# Side-chain swaps in a nanobody against an AsnC family transcriptional regulator

The target was an AsnC family transcriptional regulator from Alphaproteobacteria.

Target sequence: MRCVFVQVRCQPGKTYEVADAIYDREVVSELYSTSGDYDLLAKVYVPDDADVGHFLTQALFDIPGISRTLTTMTFKAF

Starting nanobody, numbered sequentially along the chain: QVQLVESGGGLVQAGGSLRLSCAASGFTGTIIGDAWYRQAPGKEREWVAAIYREGDSKRYADSVKGRFTISRDNAKNTVYLQMNSLKPEDTAVYYCNVVVRENPFVFEFYWGQGTQVTVSA

Modelled complex:
């Protein structure tokens, strides 16, 4: 499993609904509200041989209220 | 500027058919998925159908399964919703949603303005 972080920007007033939907997908180990240009930060484990973009798109693209995501890849945990 | 133009809505008798279209333009990157949602007066927007660019990933809400078919024309960047055997309960504003991969790490989610579908008894 690889660990990636996904920042999620939500439509106005939709952050809690989006957070609930993301959590229900059971792909997220941790989910936080954040300040700045994005509203949520998700810690996601992806299978080592999966395409990260495909995996995340399958998990998220049908959640109403998301406007943008940005994925940060990781290499090593300390 | 990204534009989504929905069309094909209108008034139809119960049992009839309509075909909705949503044409996408002005985006940078590649469309990876398309979806249709609807919102009836006084209700929350609900998901209706989705198609992932890879052709084996069509999904439908239970309330429309067997009556609605989602499809797309990649050359025209257009997604369609064929709605058959329409019922008064299908009356709503229908919205398209398009997900664009701008680069390997960034996805943008765009929404159309909606097209009205009214099904009379």
């Amino acid at each position: 499993m690889r660990c990636v972080f996904v920042q999620v920007r939500c439509q106005p007033g939709k952050t809690y609904e989006v957070a609930d939907a993301i959590y229900d997908r059971e792909v997220v180990s941790e989910l936080y509200s954040t300040s700045g240009d994005y509203d949520l930060l998700a810690k996601v484990y992806v299978p080592d041989d999966a395409d990260v973009g495909h995996f995340l798109t399958q998990a998220l693209f049908d959640i109403p209220g998301i406007s943008r995501t940005l994925t940060t890849m990781t290499f090593k945990a300390f | 500027q990204v534009q989504l133009v929905e069309s094909g809505g209108g008034l139809v008798q119960a049992g009839g058919s309509l075909r909705l279209s949503c044409a996408a333009s002005g985006f940078t990157g590649t469309i990876i998925g398309d979806a249709w949602y609807r919102q009836a007066p006084g209700k929350e927007r609900e998901w209706v159908a989705a198609i992932y660019r890879e052709g084996d990933s069509k999904r439908y809400a239970d309330s429309v399964k067997g009556r609605f078919t989602i499809s797309r024309d990649n050359a025209k960047n257009t997604v369609y919703l064929q709605m058959n055997s329409l019922k008064p309960e299908d009356t709503a504003v229908y919205y398209c949603n398009v997900v664009v991969r701008e680069n390997p790490f960034v996805f943008e989610f765009y929404w159309g303005q909606g097209t009205q579908v009214t099904v009379s008894a």

All structures and binding outcomes were computed rather than measured.

## 1. Binder positions 106 and 109

With isoleucine in place of Val106 and tyrosine in place of Phe109, both in CDR3, the binder was predicted to match the starting design, which remained the working design. Ile106 reached target Leu70 as well as Arg68. Tyr109 kept phenylalanine's contacts with target Phe61, Ile66, Ser67 and Thr69, suggesting that the site tolerated an added hydroxyl.

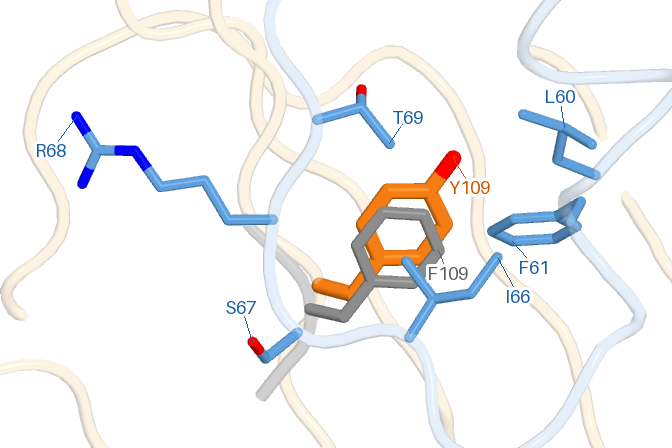
Tyrosine (orange) in place of binder Phe109 (gray), with target residues including Phe61, Ile66 and Thr69 (blue). Each close-up shows one of several predicted models, with close polar atoms joined by dashes; only those that persist from model to model count as bonds in the text.

## 2. Binder position 109

In the model, serine in place of Phe109 appeared to worsen binding, and it was dropped. No reliable pose emerged. Serine is too small to reproduce the ring's packing against target Phe61 and Ile66, which may explain why it fared worse than the tyrosine variant.

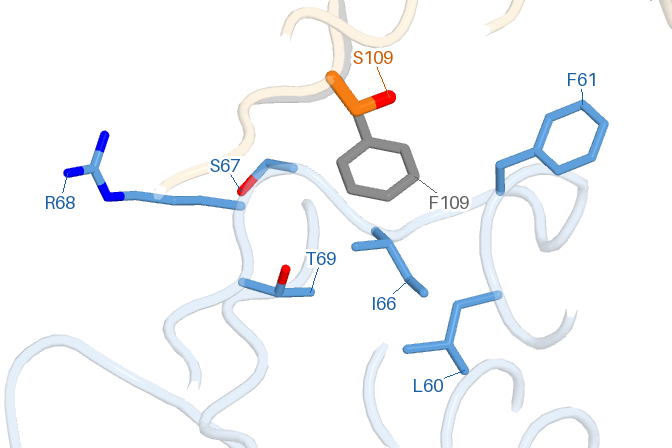
Serine in place of binder Phe109, superimposed on the earlier pose near target Phe61 and Ile66.

## 3. Binder positions 102 and 106

With isoleucine in place of Glu102 and tryptophan in place of Val106, predicted binding was maintained. CDR3 lost the salt bridge from position 102 to target Arg68, while Trp106 lay against both Arg68 and Leu70 of the target. The changes may have cancelled, or each mattered little. Neither was kept.

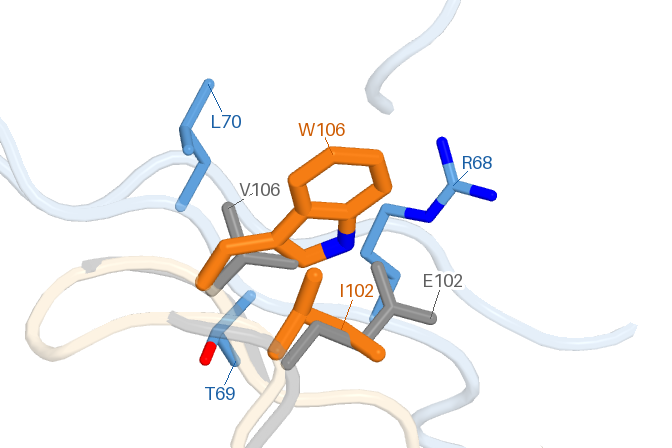
Tryptophan and isoleucine in place of binder Val106 and Glu102, with target Arg68, Thr69 and Leu70.

## 4. Binder position 32

With alanine in place of Ile32 in CDR1, the modelled complex was likely tighter, and this variant became the working design. Alanine only grazed target Thr57, where isoleucine had packed. Binder Ala35 and Tyr52 gained contact with target Phe61, although Tyr52 lost its hydrogen bond to target His54. Binder Glu44 also no longer sat near the like-charged target Glu17. The smaller side chain may have let the binder settle differently.

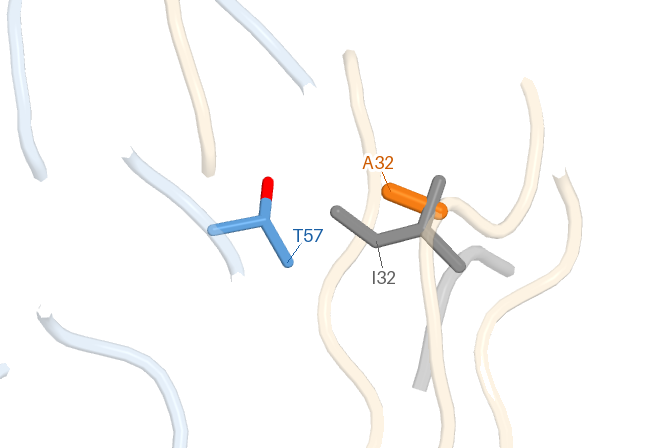
Alanine in place of binder Ile32, beside target Thr57.

## 5. Binder position 108

Aspartate in place of Glu108 in CDR3 left predicted affinity unchanged and was not adopted. Glutamate had formed salt bridges with target Arg9 and Arg68. The shorter acid kept only the latter, suggesting that the Arg9 bridge was dispensable.

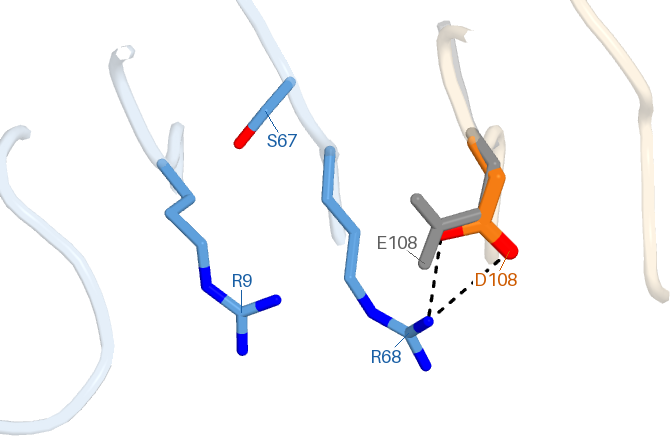
Aspartate in place of binder Glu108, with target Arg9 and Arg68.

## 6. Binder position 54

With arginine in place of Glu54 in CDR2, the binder was predicted to underperform the working design, and the swap was set aside. Glutamate had sat near the similarly negative target Asp51, but arginine found no stable partner. Relieving that repulsion would ordinarily help, so the contacts did not explain the decline.

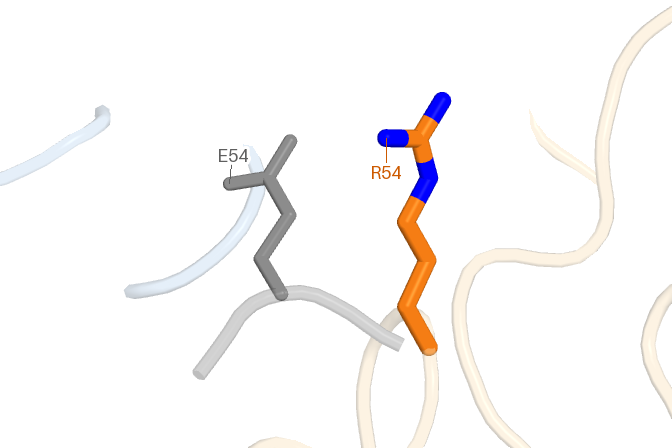
Arginine in place of binder Glu54, with the earlier binder superimposed on the new pose and no target residue near enough to draw.

## 7. Binder positions 105 and 108

Glycine in place of Phe105, with aspartate in place of Glu108, appeared to worsen modelled binding, and the pair was discarded. In CDR3, Phe105 had rested against target Met73 and formed a backbone hydrogen bond with target Thr71. The variant could not be placed reliably, so the fate of that bond was unknown.

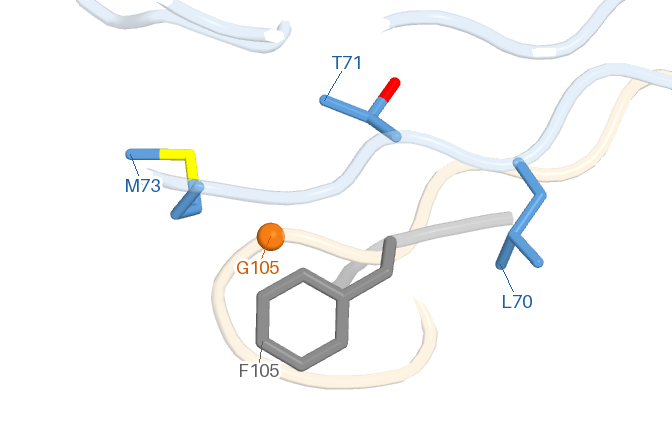
Glycine in place of binder Phe105, with target Leu70, Thr71 and Met73.

## 8. Binder position 105

With only glycine in place of Phe105, predicted binding was greatly reduced, and the working design stood. The pose was again uncertain. Glycine removed the ring that had met target Met73 and probably made the loop more flexible, changes this version of the binder apparently could not absorb.

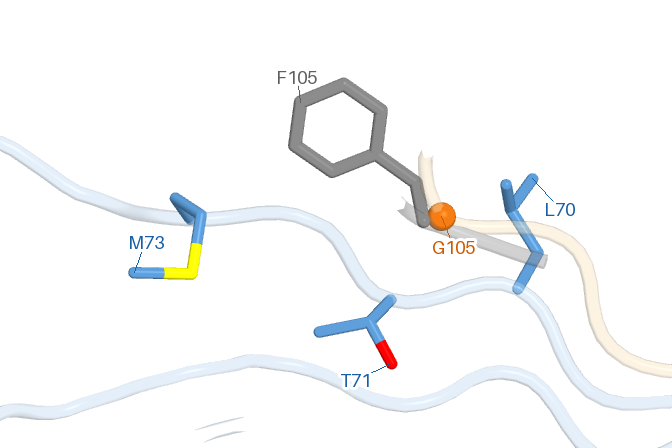
Glycine in place of binder Phe105, near target Thr71 and Met73.

## 9. Binder position 55

The modelled complex bearing aspartate in place of Gly55 in CDR2 was likely no tighter or looser than before. Glycine had made no consistent contact, and aspartate merely brushed target Gln58. A salt bridge appeared between binder Arg101 and target Asp51 without evident benefit. The swap was not retained.

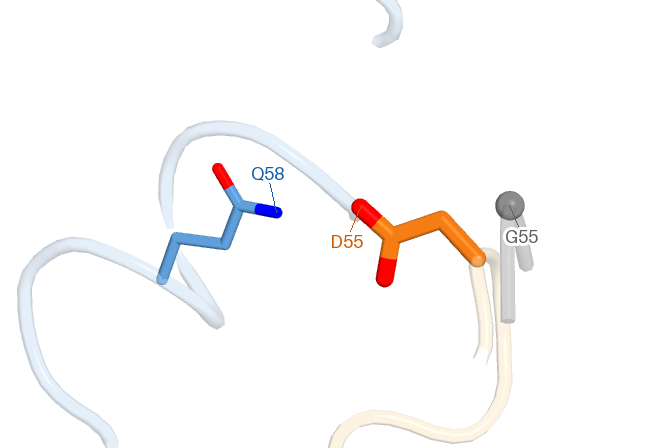
Aspartate in place of binder Gly55, beside target Gln58.

## 10. Binder positions 33, 55, 101 and 107

This variant put threonine in place of Gly33, aspartate in place of Gly55, glutamate in place of Arg101 and histidine in place of Phe107. Together these swaps, spanning all three CDRs, improved predicted affinity and were carried forward.

His107 preserved the backbone hydrogen bond to target Thr69 but leaned on target Phe61 instead of Gly53. Thr33 and Asp55 lightly touched target Thr57 and His54, respectively, and Glu101 lost arginine's faint contacts. Binder Phe109 gained contact with target Arg68, while binder Ala35, Ala50 and Tyr52 stopped packing against target Phe61. No single swap could be credited.

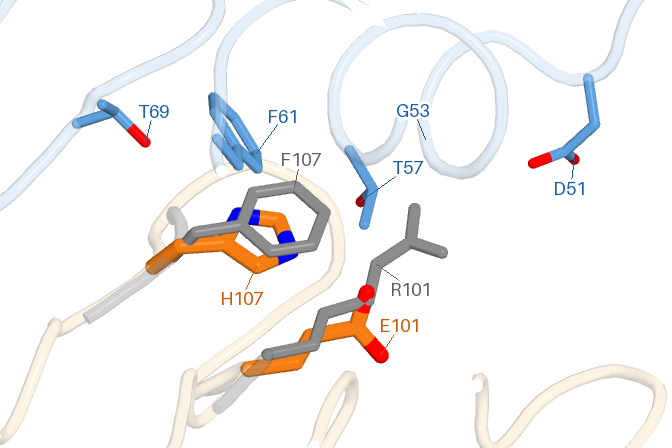
Histidine and glutamate in place of binder Phe107 and Arg101, with target Asp51, Gly53, Phe61 and Thr69.

## 11. Binder position 54

With arginine in place of Glu54, the binder was predicted to outperform the working design, which it replaced. This time arginine lay against target Asp51 and His54 and formed a salt bridge with Asp51, turning repulsion into attraction. The contrast with variant 6 pointed to the four intervening swaps. Possibly, removing binder Arg101 from the vicinity of target Asp51 had favored a positive charge from CDR2.

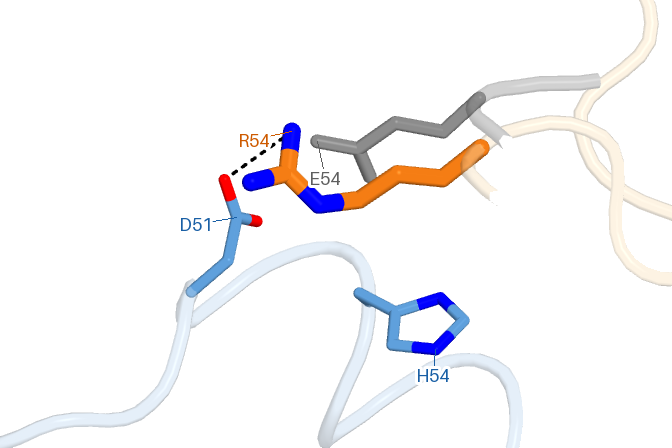
Arginine in place of binder Glu54, with target Asp51 and His54.

## 12. Binder positions 100 and 107

In the model, isoleucine in place of Val100 and tyrosine in place of His107 appeared to make binding no better or worse. Neither residue at CDR3 position 100 consistently reached the target. Tyr107 kept histidine's contacts and added target Thr57, but binder Tyr52 lost its packing there, perhaps an even exchange. Neither swap was kept.

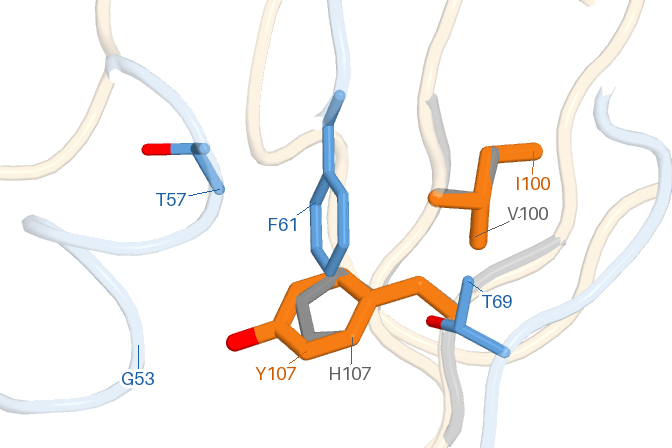
Tyrosine and isoleucine in place of binder His107 and Val100, with target Thr57, Phe61 and Thr69.

## 13. Binder positions 52, 99, 105 and 109

With arginine in place of Tyr52, threonine in place of Val99, glycine in place of Phe105 and tyrosine in place of Phe109, predicted binding fell sharply. The variant had no dependable pose and was discarded. Tyr52 had packed against target Thr57 and Gln58, Phe105 against target Met73, and Phe109 against the patch around target Phe61, which Val99 also grazed. Removing two interface rings was a plausible cause, but the effects could not be separated.

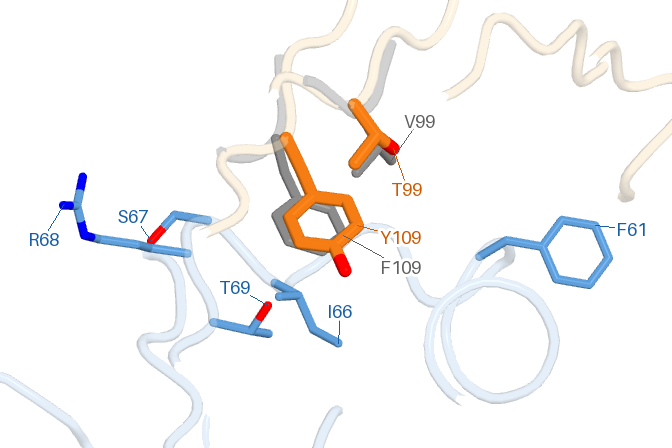
Tyrosine and threonine in place of binder Phe109 and Val99, with target Phe61, Ile66 and Thr69.

## 14. Binder position 107

The modelled complex bearing only tyrosine in place of His107 was likely as tight as before, so histidine stayed. Both residues packed against target Phe61 and hydrogen-bonded through the backbone to target Thr69, suggesting that either ring could serve.

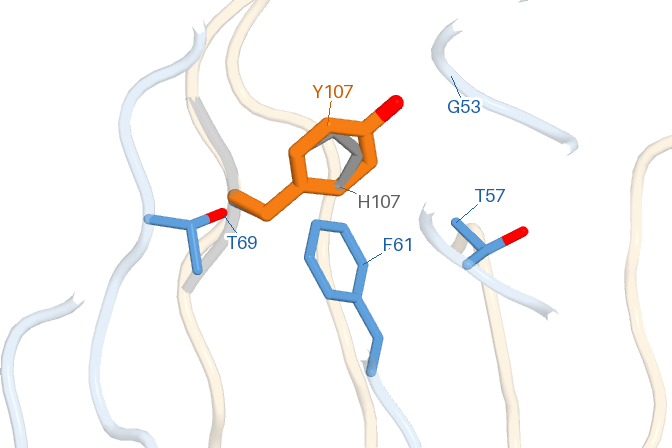
Tyrosine in place of binder His107, with target Phe61 and Thr69.

## 15. Binder positions 105 and 107

Glycine in place of Phe105, with tyrosine in place of His107, improved predicted affinity, and both entered the working design. Gly105 gave up target Met73 but kept the backbone bond to target Thr71, while Tyr107 retained histidine's contacts. Binder Trp47 and Tyr52 now packed against target Asp62, with Tyr52 also hydrogen-bonding to it. Binder Tyr37 lost its bond to that residue's backbone, and binder Glu102 its salt bridge to target Arg68.

Because tyrosine alone had been neutral, glycine seemed to contribute here, despite its poor showing in variants 7, 8 and 13, which all lacked Tyr107. A more flexible loop may have allowed a better fit in this particular setting.

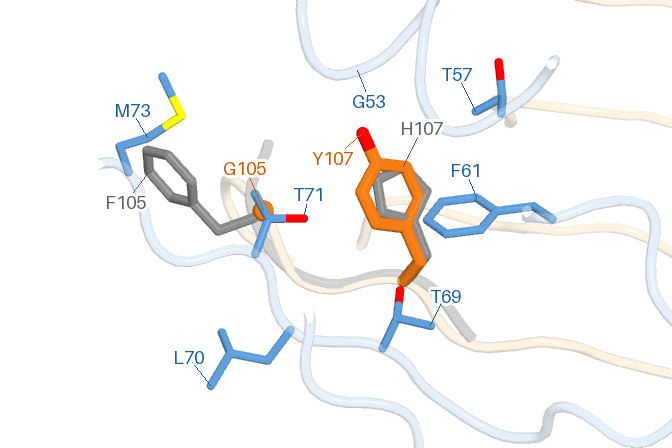
Tyrosine and glycine in place of binder His107 and Phe105, with target Phe61, Thr69, Thr71 and Met73.

## 16. Binder position 99

With isoleucine in place of Val99 in CDR3, the binder was predicted to match the working design, and valine stayed. The larger side chain turned a glancing contact with target Phe61 into fuller packing. This perhaps added little because binder Tyr107 and Phe109 already engaged that ring.

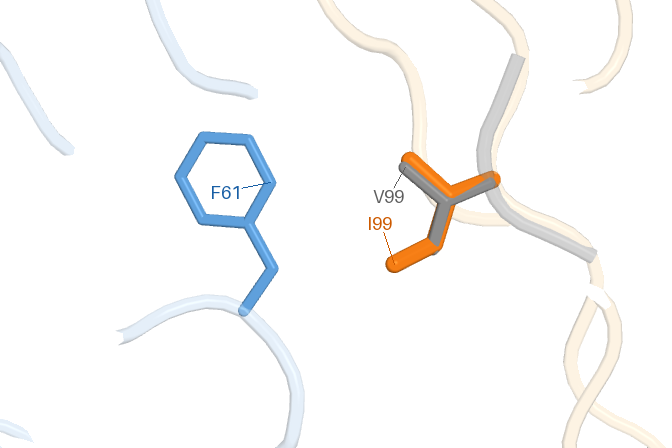
Isoleucine in place of binder Val99, beside target Phe61.

## 17. Binder position 52

Asparagine in place of Tyr52 in CDR2 appeared to worsen modelled binding and was rejected. Tyrosine had spanned target His54, Thr57, Gln58 and Asp62, whereas asparagine made only a hydrogen bond to His54. Binder Tyr37 and Arg59 gained polar contacts with target Asp62, but these apparently could not replace the ring's broad packing and its hydrogen bond.

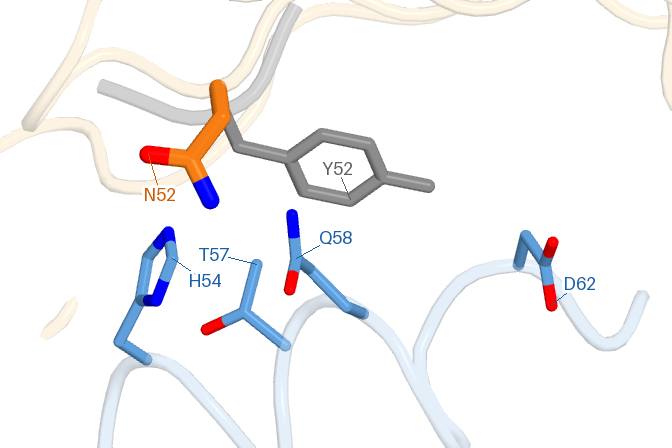
Asparagine in place of binder Tyr52, with target His54, Thr57, Gln58 and Asp62.

## 18. Binder positions 106 and 108

With leucine in place of Val106 and aspartate in place of Glu108, predicted binding was enhanced, and both were kept. Valine had by now only skimmed the target, whereas leucine packed against its Arg68 and Leu70. Asp108 held the salt bridge to target Arg68 and lost the one to Arg9. Added hydrophobic contact may have helped, but leucine was never tested alone, and similar contacts in variants 1 and 3 had brought no net gain.

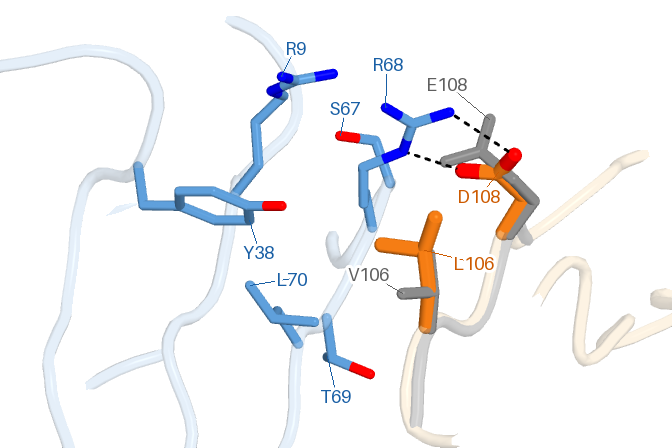
Leucine and aspartate in place of binder Val106 and Glu108, with target Arg9, Arg68 and Leu70.

## The resulting design and what the target favored

Variant 18 was the best overall, with predicted binding far better than at the start. It carried Ala32, Thr33, Arg54, Asp55, Glu101, Gly105, Leu106, Tyr107 and Asp108.

Final sequence: QVQLVESGGGLVQAGGSLRLSCAASGFTGTIATDAWYRQAPGKEREWVAAIYRRDDSKRYADSVKGRFTISRDNAKNTVYLQMNSLKPEDTAVYYCNVVVEENPGLYDFYWGQGTQVTVSA

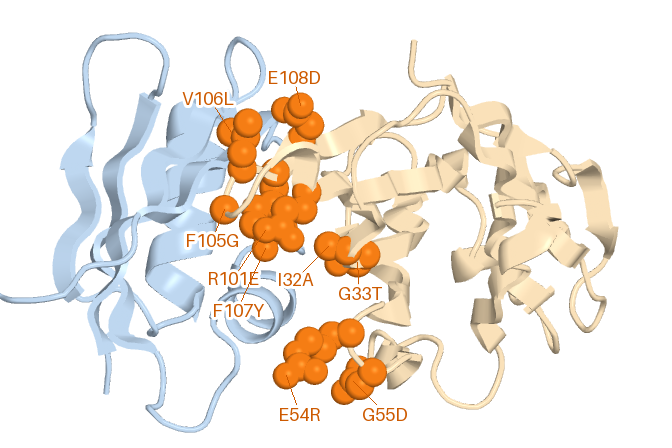
The whole final complex, with the target pale blue, the binder pale orange and side chains differing from the start as orange spheres.

The predictions favored a CDR3 that paired with the target's strand, through backbone hydrogen bonds from binder positions 105, 107 and 109 to target Thr71, Thr69 and Ser67. The preferred side chains were aromatic rings at binder positions 107 and 109 against target Phe61, leucine at 106 against target Arg68 and Leu70, and an acid at 108 paired with target Arg68. In CDR2, they favored tyrosine at 52, stretching from the target helix to Asp62, and arginine at 54 when it could reach target Asp51. Alanine was preferred over isoleucine at binder position 32. Binder framework residues Tyr37, Arg45, Trp47 and Trp111, never varied, completed the interface around target Asp62 and Pro64.

The predictions disfavored small polar replacements for binder Tyr52 or Phe109, and extra bulk at binder position 99 brought no benefit. Binder Arg54 and Gly105 each weakened predicted binding in one background and belonged to an improved design in another, so they were favored only alongside suitable accompanying swaps.